Shaping a nanobody against a bacterial DUF2007 protein

The target is a bacterial DUF2007 domain-containing protein, possibly just one domain of it: MDEQPLEVIYQAQNSAEAEMLCGLLKSNGVKCVLLDRNASGMVAGFGPAIPVRLAVIPEDREKALEILKSFEYDAE

The site in question takes in its N-terminal stretch, parts of two helices and the neighboring loops.

The starting nanobody is: EVKLVESGGGLVQPGGSLRLSCAASGSDFILLLMGWYRQTPGKQRDLVADIDLYGNPDYGDSVKGRFTISRDNTKNTVYLQMNSLKPEDTAVYYCYGVASPFILYWGQGTQVTVSS

In silico complex, binder last:
């Protein structure tokens, strides 16, 4: 099995938005991986919110984008 | 390069249990995420469970409450305890892992068959 990058599909403004969108994707059958969550979690309770990228396995990219679009969360 | 090796699959009767293991080799660093997807013929892979480097698990809806994922960072190994198995759990189970800077790796897969 060759290595491959996760597919970034959206950048949330903060961890709360990221968790909500991750839940939306999961309720529609798509596992979302939150990139930068460790950095955001380590600074939780300090200063400004840190953007969190949402990524999926390549197989799920189209489905994930369609779900986000249907709820008006496309990348613009 | 990271290599993922699954073990523990097999044939089991409904209501039975199996424990899957997946060891990562070729990495001196703890993987950000390790877990399992499963695939039946002609379908896309579905999340079974995964667990981050801090031990926070995530489960697919169809297995929540029956399966338990855990990891041993000293062995760079993830375990999936599968209880109360059903025929619909029959699939090839693929270990997967995410390494920095977000590179995805897949194992070769192990067959789990739940049948009388």
């Amino acid at each position: 099995m060759d290595e491959q990058p996760l597919e970034v599909i959206y950048q949330a403004q903060n961890s709360a938005e990221a968790e909500m969108l991750c839940g939306l994707l999961k309720s529609n059958g798509v596992k979302c991986v939150l990139l930068d969550r460790n950095a955001s979690g380590m600074v939780a309770g300090f200063g400004p919110a840190i953007p969190v990228r949402l990524a999926v396995i390549p197989e799920d990219r189209e489905k994930a984008l369609e779900i986000l679009k249907s709820f008006e969360y496309d990348a613009e | 390069e990271v290599k993922l090796v699954e073990s523990g699959g097999g044939l089991v009767q409904p209501g039975g249990s199996l424990r899957l293991s997946c060891a990562a080799s070729g990495s001196d660093f703890i993987l950000l995420l390790m877990g399992w997807y499963r695939q039946t013929p002609g379908k896309q892979r579905d999340l079974v469970a995964d667990i981050d480097l801090y031990g926070n698990p995530d489960y697919g809806d169809s297995v929540k409450g029956r399966f338990t994922i855990s990891r041993d960072n000293t062995k760079n190994t993830v375990y999936l305890q599968m209880n109360s198995l059903k025929p619909e759990d029959t699939a090839v189970y693929y270990c997967y892992g995410v390494a920095s800077p977000f590179i995805l790796y897949w194992g070769q897969g192990t067959q789990v068959t739940v049948s009388s």

Every complex here is a model, and every binding outcome is predicted from those models rather than measured. Numbering runs sequentially along each chain, not by an antibody scheme, and residues belong to the binder unless marked as the target's. Each mutant is compared with the current lead, initially the starting design, which has no dependable pose and so no contacts to assign.

What happens with one swap in each binding loop, Leu32→Phe in CDR1, Asp58→Gly in CDR2 and Tyr96→Leu in CDR3? The result is a predicted loss. The pose stays uncertain, so contacts cannot explain it.

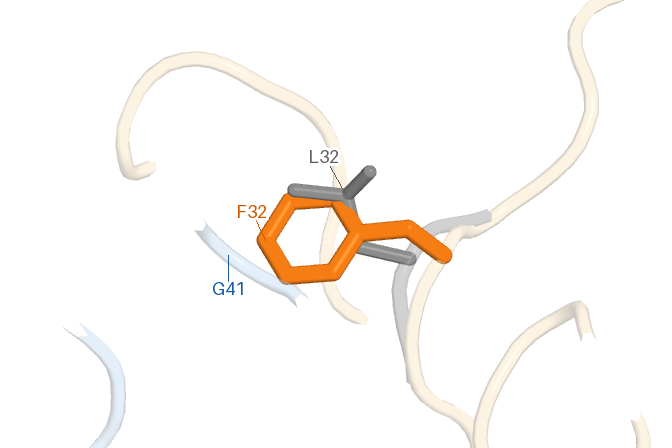
Leu32→Phe near target Gly41, with the old binder overlaid on the new pose, the old side chain gray, the new one orange and the target blue. Only one of the repeated predictions is pictured each time, with dashes for its possible hydrogen bonds; some don't hold up in repeat predictions, and the text doesn't count them.

Suppose only CDR3 changes, with Phe102→Tyr and Leu104→Met? This too is a predicted loss. An added hydroxyl and a more flexible side chain do not settle the binder.

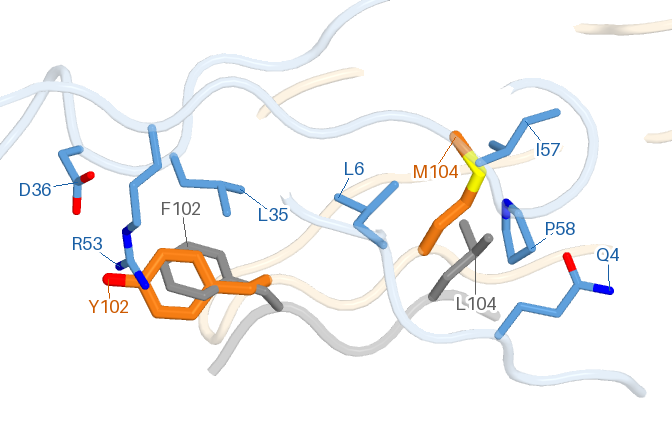
Phe102→Tyr and Leu104→Met among target residues including Gln4, Leu6, Leu35 and Ile57.

How about a positive charge in CDR2, Leu53→Arg, with a ring in CDR3, Leu104→Phe? The pair brings a predicted loss, again without a reliable placement.

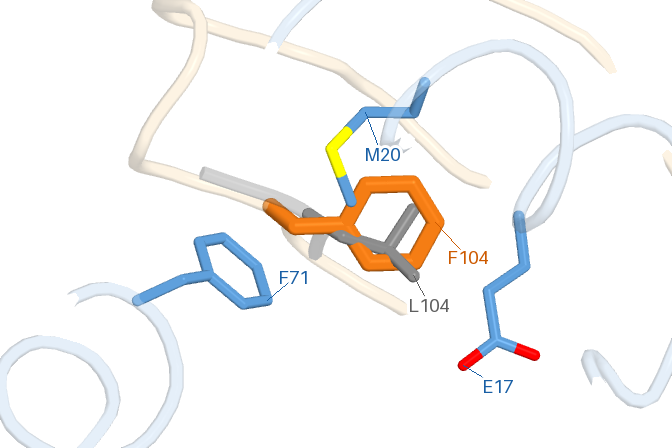
Leu104→Phe with target Glu17, Met20 and Phe71, the old binder overlaid on the new pose.

What does a more polar CDR3 do, through Tyr96→Gln and Ile103→Lys? It gives a predicted loss and no interface firm enough to interpret.

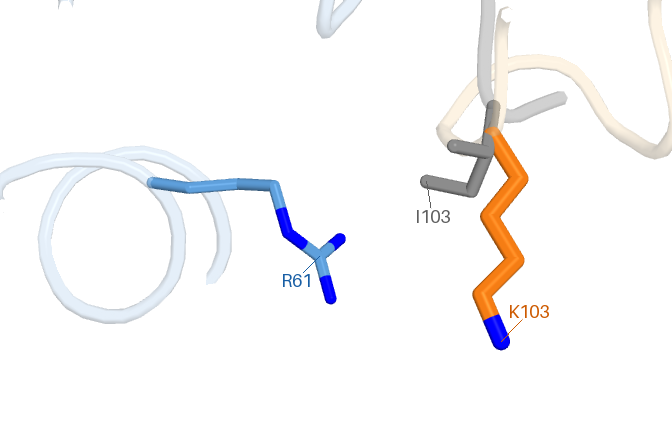
Ile103→Lys near target Arg61, the old binder overlaid on the new pose.

And if Tyr59→Asp in CDR2 joins Phe102→Tyr and Tyr105→Arg in CDR3? The prediction is essentially unchanged, and the starting design remains the current lead. Contacts do emerge: Asp59 makes a backbone hydrogen bond with target Lys26, Tyr102 rests against target Leu35, and Arg105 forms a salt bridge with target Glu3. Plausible contacts alone evidently need not make a better design.

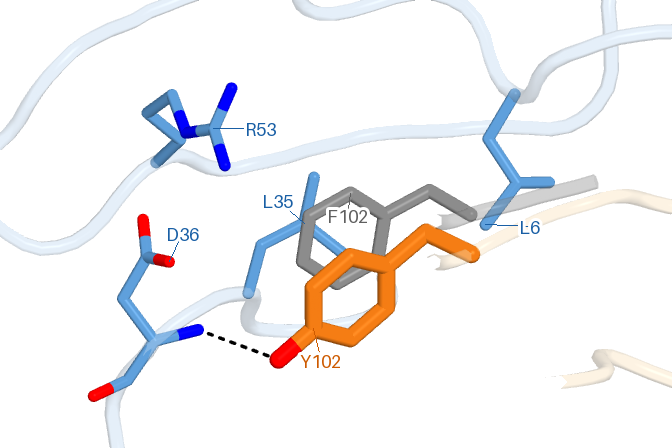
Phe102→Tyr with target Leu6, Leu35, Asp36 and Arg53.

Where does Asp58→Ser with Leu104→Met take us? It leads to a predicted loss, with the binder's position unresolved.

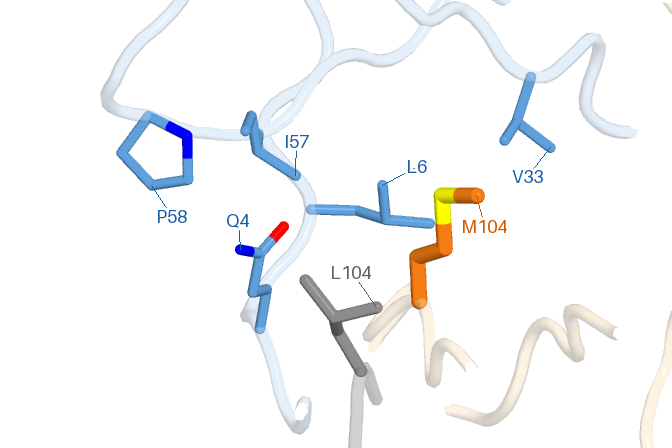
Leu104→Met with target Gln4, Leu6, Val33, Ile57 and Pro58.

What of two phenylalanines, Leu33→Phe in CDR1 and Tyr59→Phe in CDR2? A predicted loss follows, and the pose is too doubtful to suggest why.

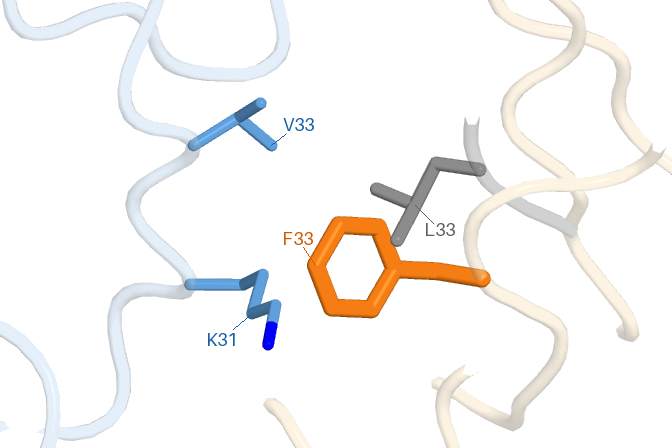
Leu33→Phe beside target Lys31 and Val33.

What if Leu33→Asp accompanies Phe102→Tyr and Leu104→Met? This is a large predicted gain, and all three swaps enter the current lead. Asp33 forms a salt bridge with target Lys31, and Tyr102 lies against target Leu35. Met104 pairs its backbone with that of target Gln4 and nestles among target Leu6, Lys31 and Ile57.

The two CDR3 swaps gave a predicted loss by themselves, so Asp33 makes the difference in this combination. Its carboxylate probably anchors the pose by giving the lysine a charged partner, which neither leucine nor phenylalanine can be. Whether it would suffice alone is untested.

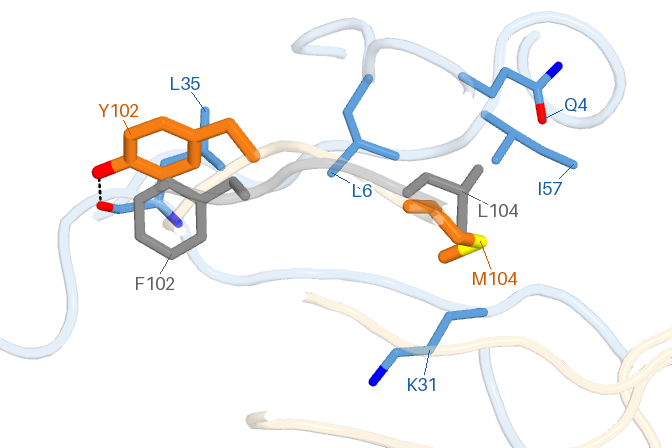
Leu104→Met and Phe102→Tyr with target Gln4, Leu6, Lys31, Leu35 and Ile57, the old binder overlaid on the new pose.

In this lead, Ile30 and Leu32 of CDR1 make no lasting contact, while Asp58 forms a salt bridge with target Lys26. What comes of Ile30→Pro, Leu32→Lys and Asp58→Val? The mutant shows a predicted loss. Val58 still touches the lysine but cannot pair with its charge, and contacts with target Glu3, Ser27 and Val30 drop away elsewhere. Proline might reshape CDR1, but no single swap can be blamed.

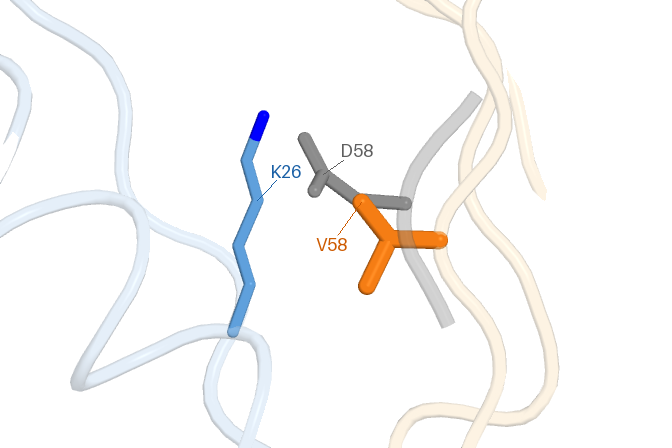
Asp58→Val beside target Lys26.

Next to the salt-bridging Asp58, Tyr59 only grazes target Lys26 and Ser27. How do Asp58→Lys and Tyr59→Ser fare? They produce a predicted loss. Lys58 sits near target Arg37, Ser59 has no stable contact, and Asp61 loses its packing against target Ser27. Repulsion between positive charges is a likely contributor.

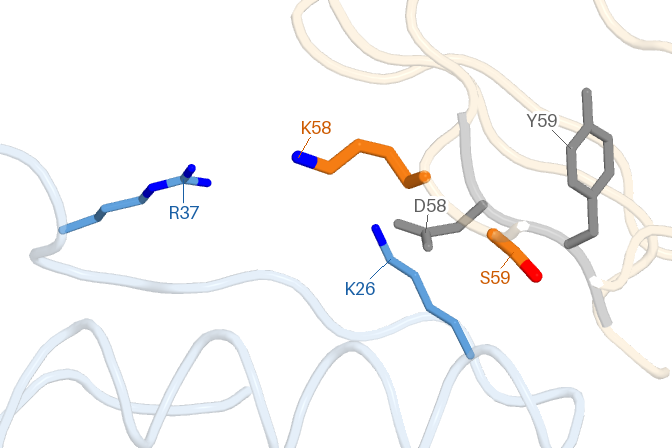
Asp58→Lys and Tyr59→Ser with target Lys26 and Arg37.

Tyr96 leans on target Lys31, and Tyr102 on target Leu35. What follows from Tyr96→Glu and Tyr102→Asn? The predicted loss is large, and the binder no longer holds a reliable pose. The rings probably supply packing surface that smaller polar groups lack, though their separate shares are unknown.

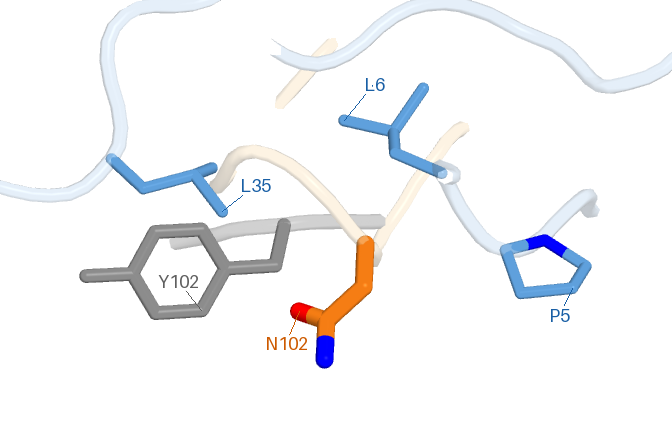
Tyr102→Asn with target Pro5, Leu6 and Leu35, the mutant overlaid on the earlier pose.

Ile103 just brushes target Glu3 and Gln4, so what does Ile103→Leu change? Predicted binding holds level, and the swap is not kept. Leucine skims the same residues plus target Pro5, suggesting that branching matters little at so light a contact.

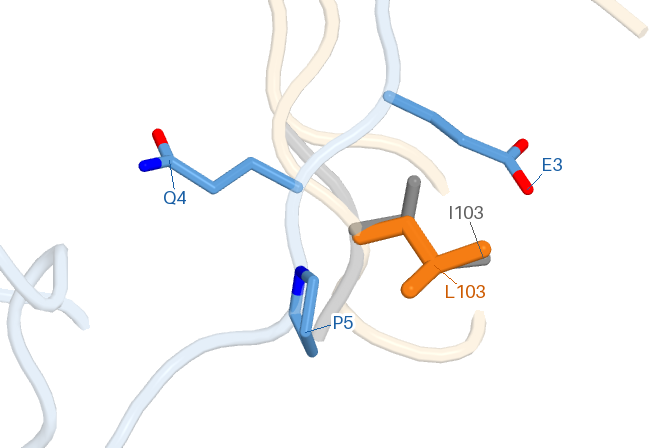
Ile103→Leu with target Glu3, Gln4 and Pro5.

Tyr105 both packs against target Glu3 and hydrogen bonds to it. What is the effect of Tyr105→Leu? It is a predicted gain, and leucine joins the current lead. The hydrogen bond goes, but Leu105 keeps the packing, and Ile103 now also presses on target Glu3. Removing the bulky ring may let CDR3 fit better along the target's N-terminal strand.

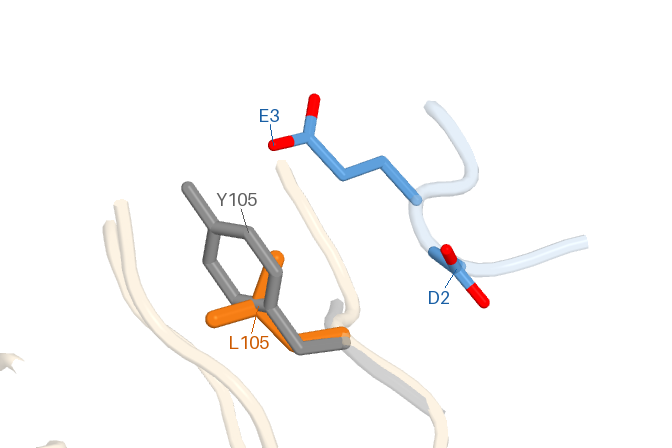
Tyr105→Leu beside target Asp2 and Glu3.

With Leu105 resting on target Glu3, what about Leu105→Asn? The prediction hardly moves, and leucine stays. Asn105 only lightly meets target Asp2 and Glu3, while framework Gln44 and Arg45 lose contacts with target Glu59. Since a polar residue does about as well, the earlier gain probably owes more to size than to hydrophobicity.

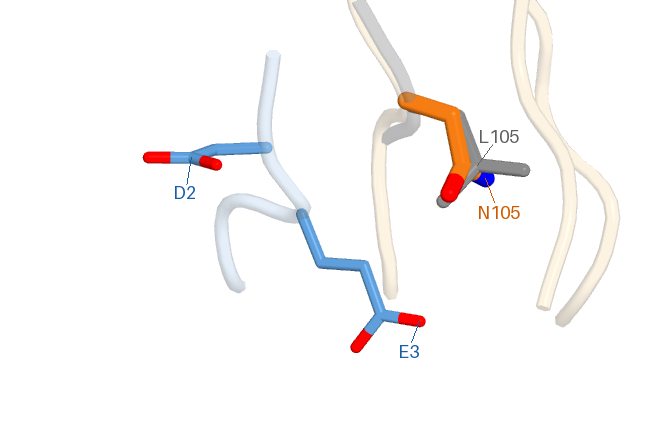
Leu105→Asn beside target Asp2 and Glu3.

Asp58 still pairs with target Lys26, and Val98 in CDR3 touches target Val33. What do Asp58→Ala and Val98→Ile bring? They bring a predicted gain, and both are carried forward. Ala58 touches target Lys26 without a salt bridge, Ile98 reaches target Lys31 as well as Val33, and Ile103 adds packing on target Gln4. Some framework contacts with target Ile57 and Glu59 disappear.

Isoleucine's extra carbon may fill space beside the hydrocarbon stem of target Lys31, but neither swap is tested alone. The salt bridge at position 58 is dispensable here, so its removal need not explain the earlier losses.

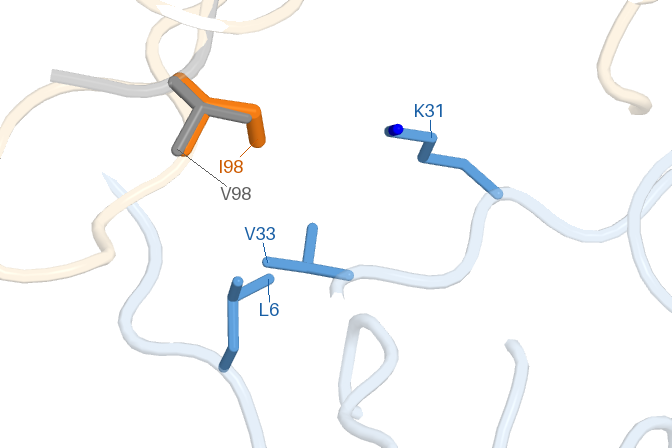
Val98→Ile with target Leu6, Lys31 and Val33.

Now Tyr59 grazes target Lys26 and Ser27, Tyr96 lies on target Lys31, and Tyr102 covers target Val33 and Leu35. How do Tyr59→Thr, Tyr96→Asp and Tyr102→Trp turn out? Together they amount to a predicted loss. Thr59 remains a light contact, while Trp102 keeps target Leu35, leaves Val33 and gains a backbone hydrogen bond with target Leu6, which Met104 also touches. Asp96 forms a salt bridge with target Lys31, but Asp33 loses its own, and Asp50 stops packing there. The new acid may simply compete for a lysine that already has partners.

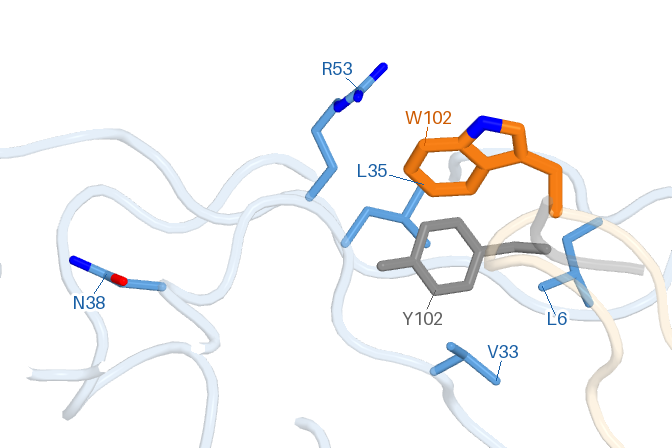
Tyr102→Trp with target Leu6, Val33, Leu35, Asn38 and Arg53.

Leu53 in CDR2 has no persistent contact with the target. What does Leu53→Phe do? There is neither a predicted gain nor a loss, and the current lead stands. Asp50 picks up packing against target Lys26, but the new ring finds no steady partner, which probably explains the indifference.

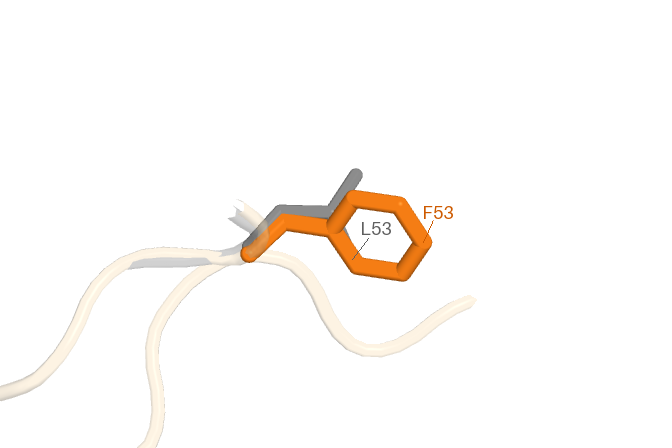
Leu53→Phe, with no target residue near enough to draw.

The best design overall carries Leu33→Asp, Asp58→Ala, Val98→Ile, Phe102→Tyr, Leu104→Met and Tyr105→Leu. It shows a large predicted gain over the start, with an interface modeled at moderate confidence.

Its sequence is: EVKLVESGGGLVQPGGSLRLSCAASGSDFILLDMGWYRQTPGKQRDLVADIDLYGNPAYGDSVKGRFTISRDNTKNTVYLQMNSLKPEDTAVYYCYGIASPYIMLWGQGTQVTVSS

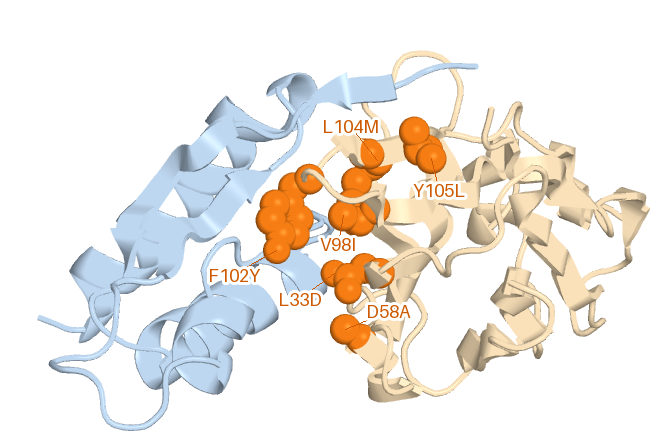
The whole final complex, with the target pale blue, the binder pale orange and side chains changed from the start as orange spheres.

So what does this target want from a binder? Above all, the predictions favor a snug, acidic setting for target Lys31. Asp33 and Asp50 meet its charge, with Asp50 also pairing with target Lys26, while Tyr37, Leu47, Tyr96, Ile98 and Met104 pack around it.

Along CDR3, they favor an aromatic residue at 102 over target Val33 and Leu35, a flexible hydrophobic one at 104 against target Ile57, and a medium-sized one at 105 beside target Glu3. Backbone hydrogen bonds tie Met104 and Trp106 to target Gln4 and Asp2. The framework contributes further, with Tyr37 and Gln44 hydrogen bonding to target Asp60 and Asp46 pairing with target Lys63. A small neutral residue serves at 58.

The predictions disfavor designs that put a positive charge at 58, strip the rings from 96 and 102, or add another acid at 96, although each of those cautions comes from swaps made in combination.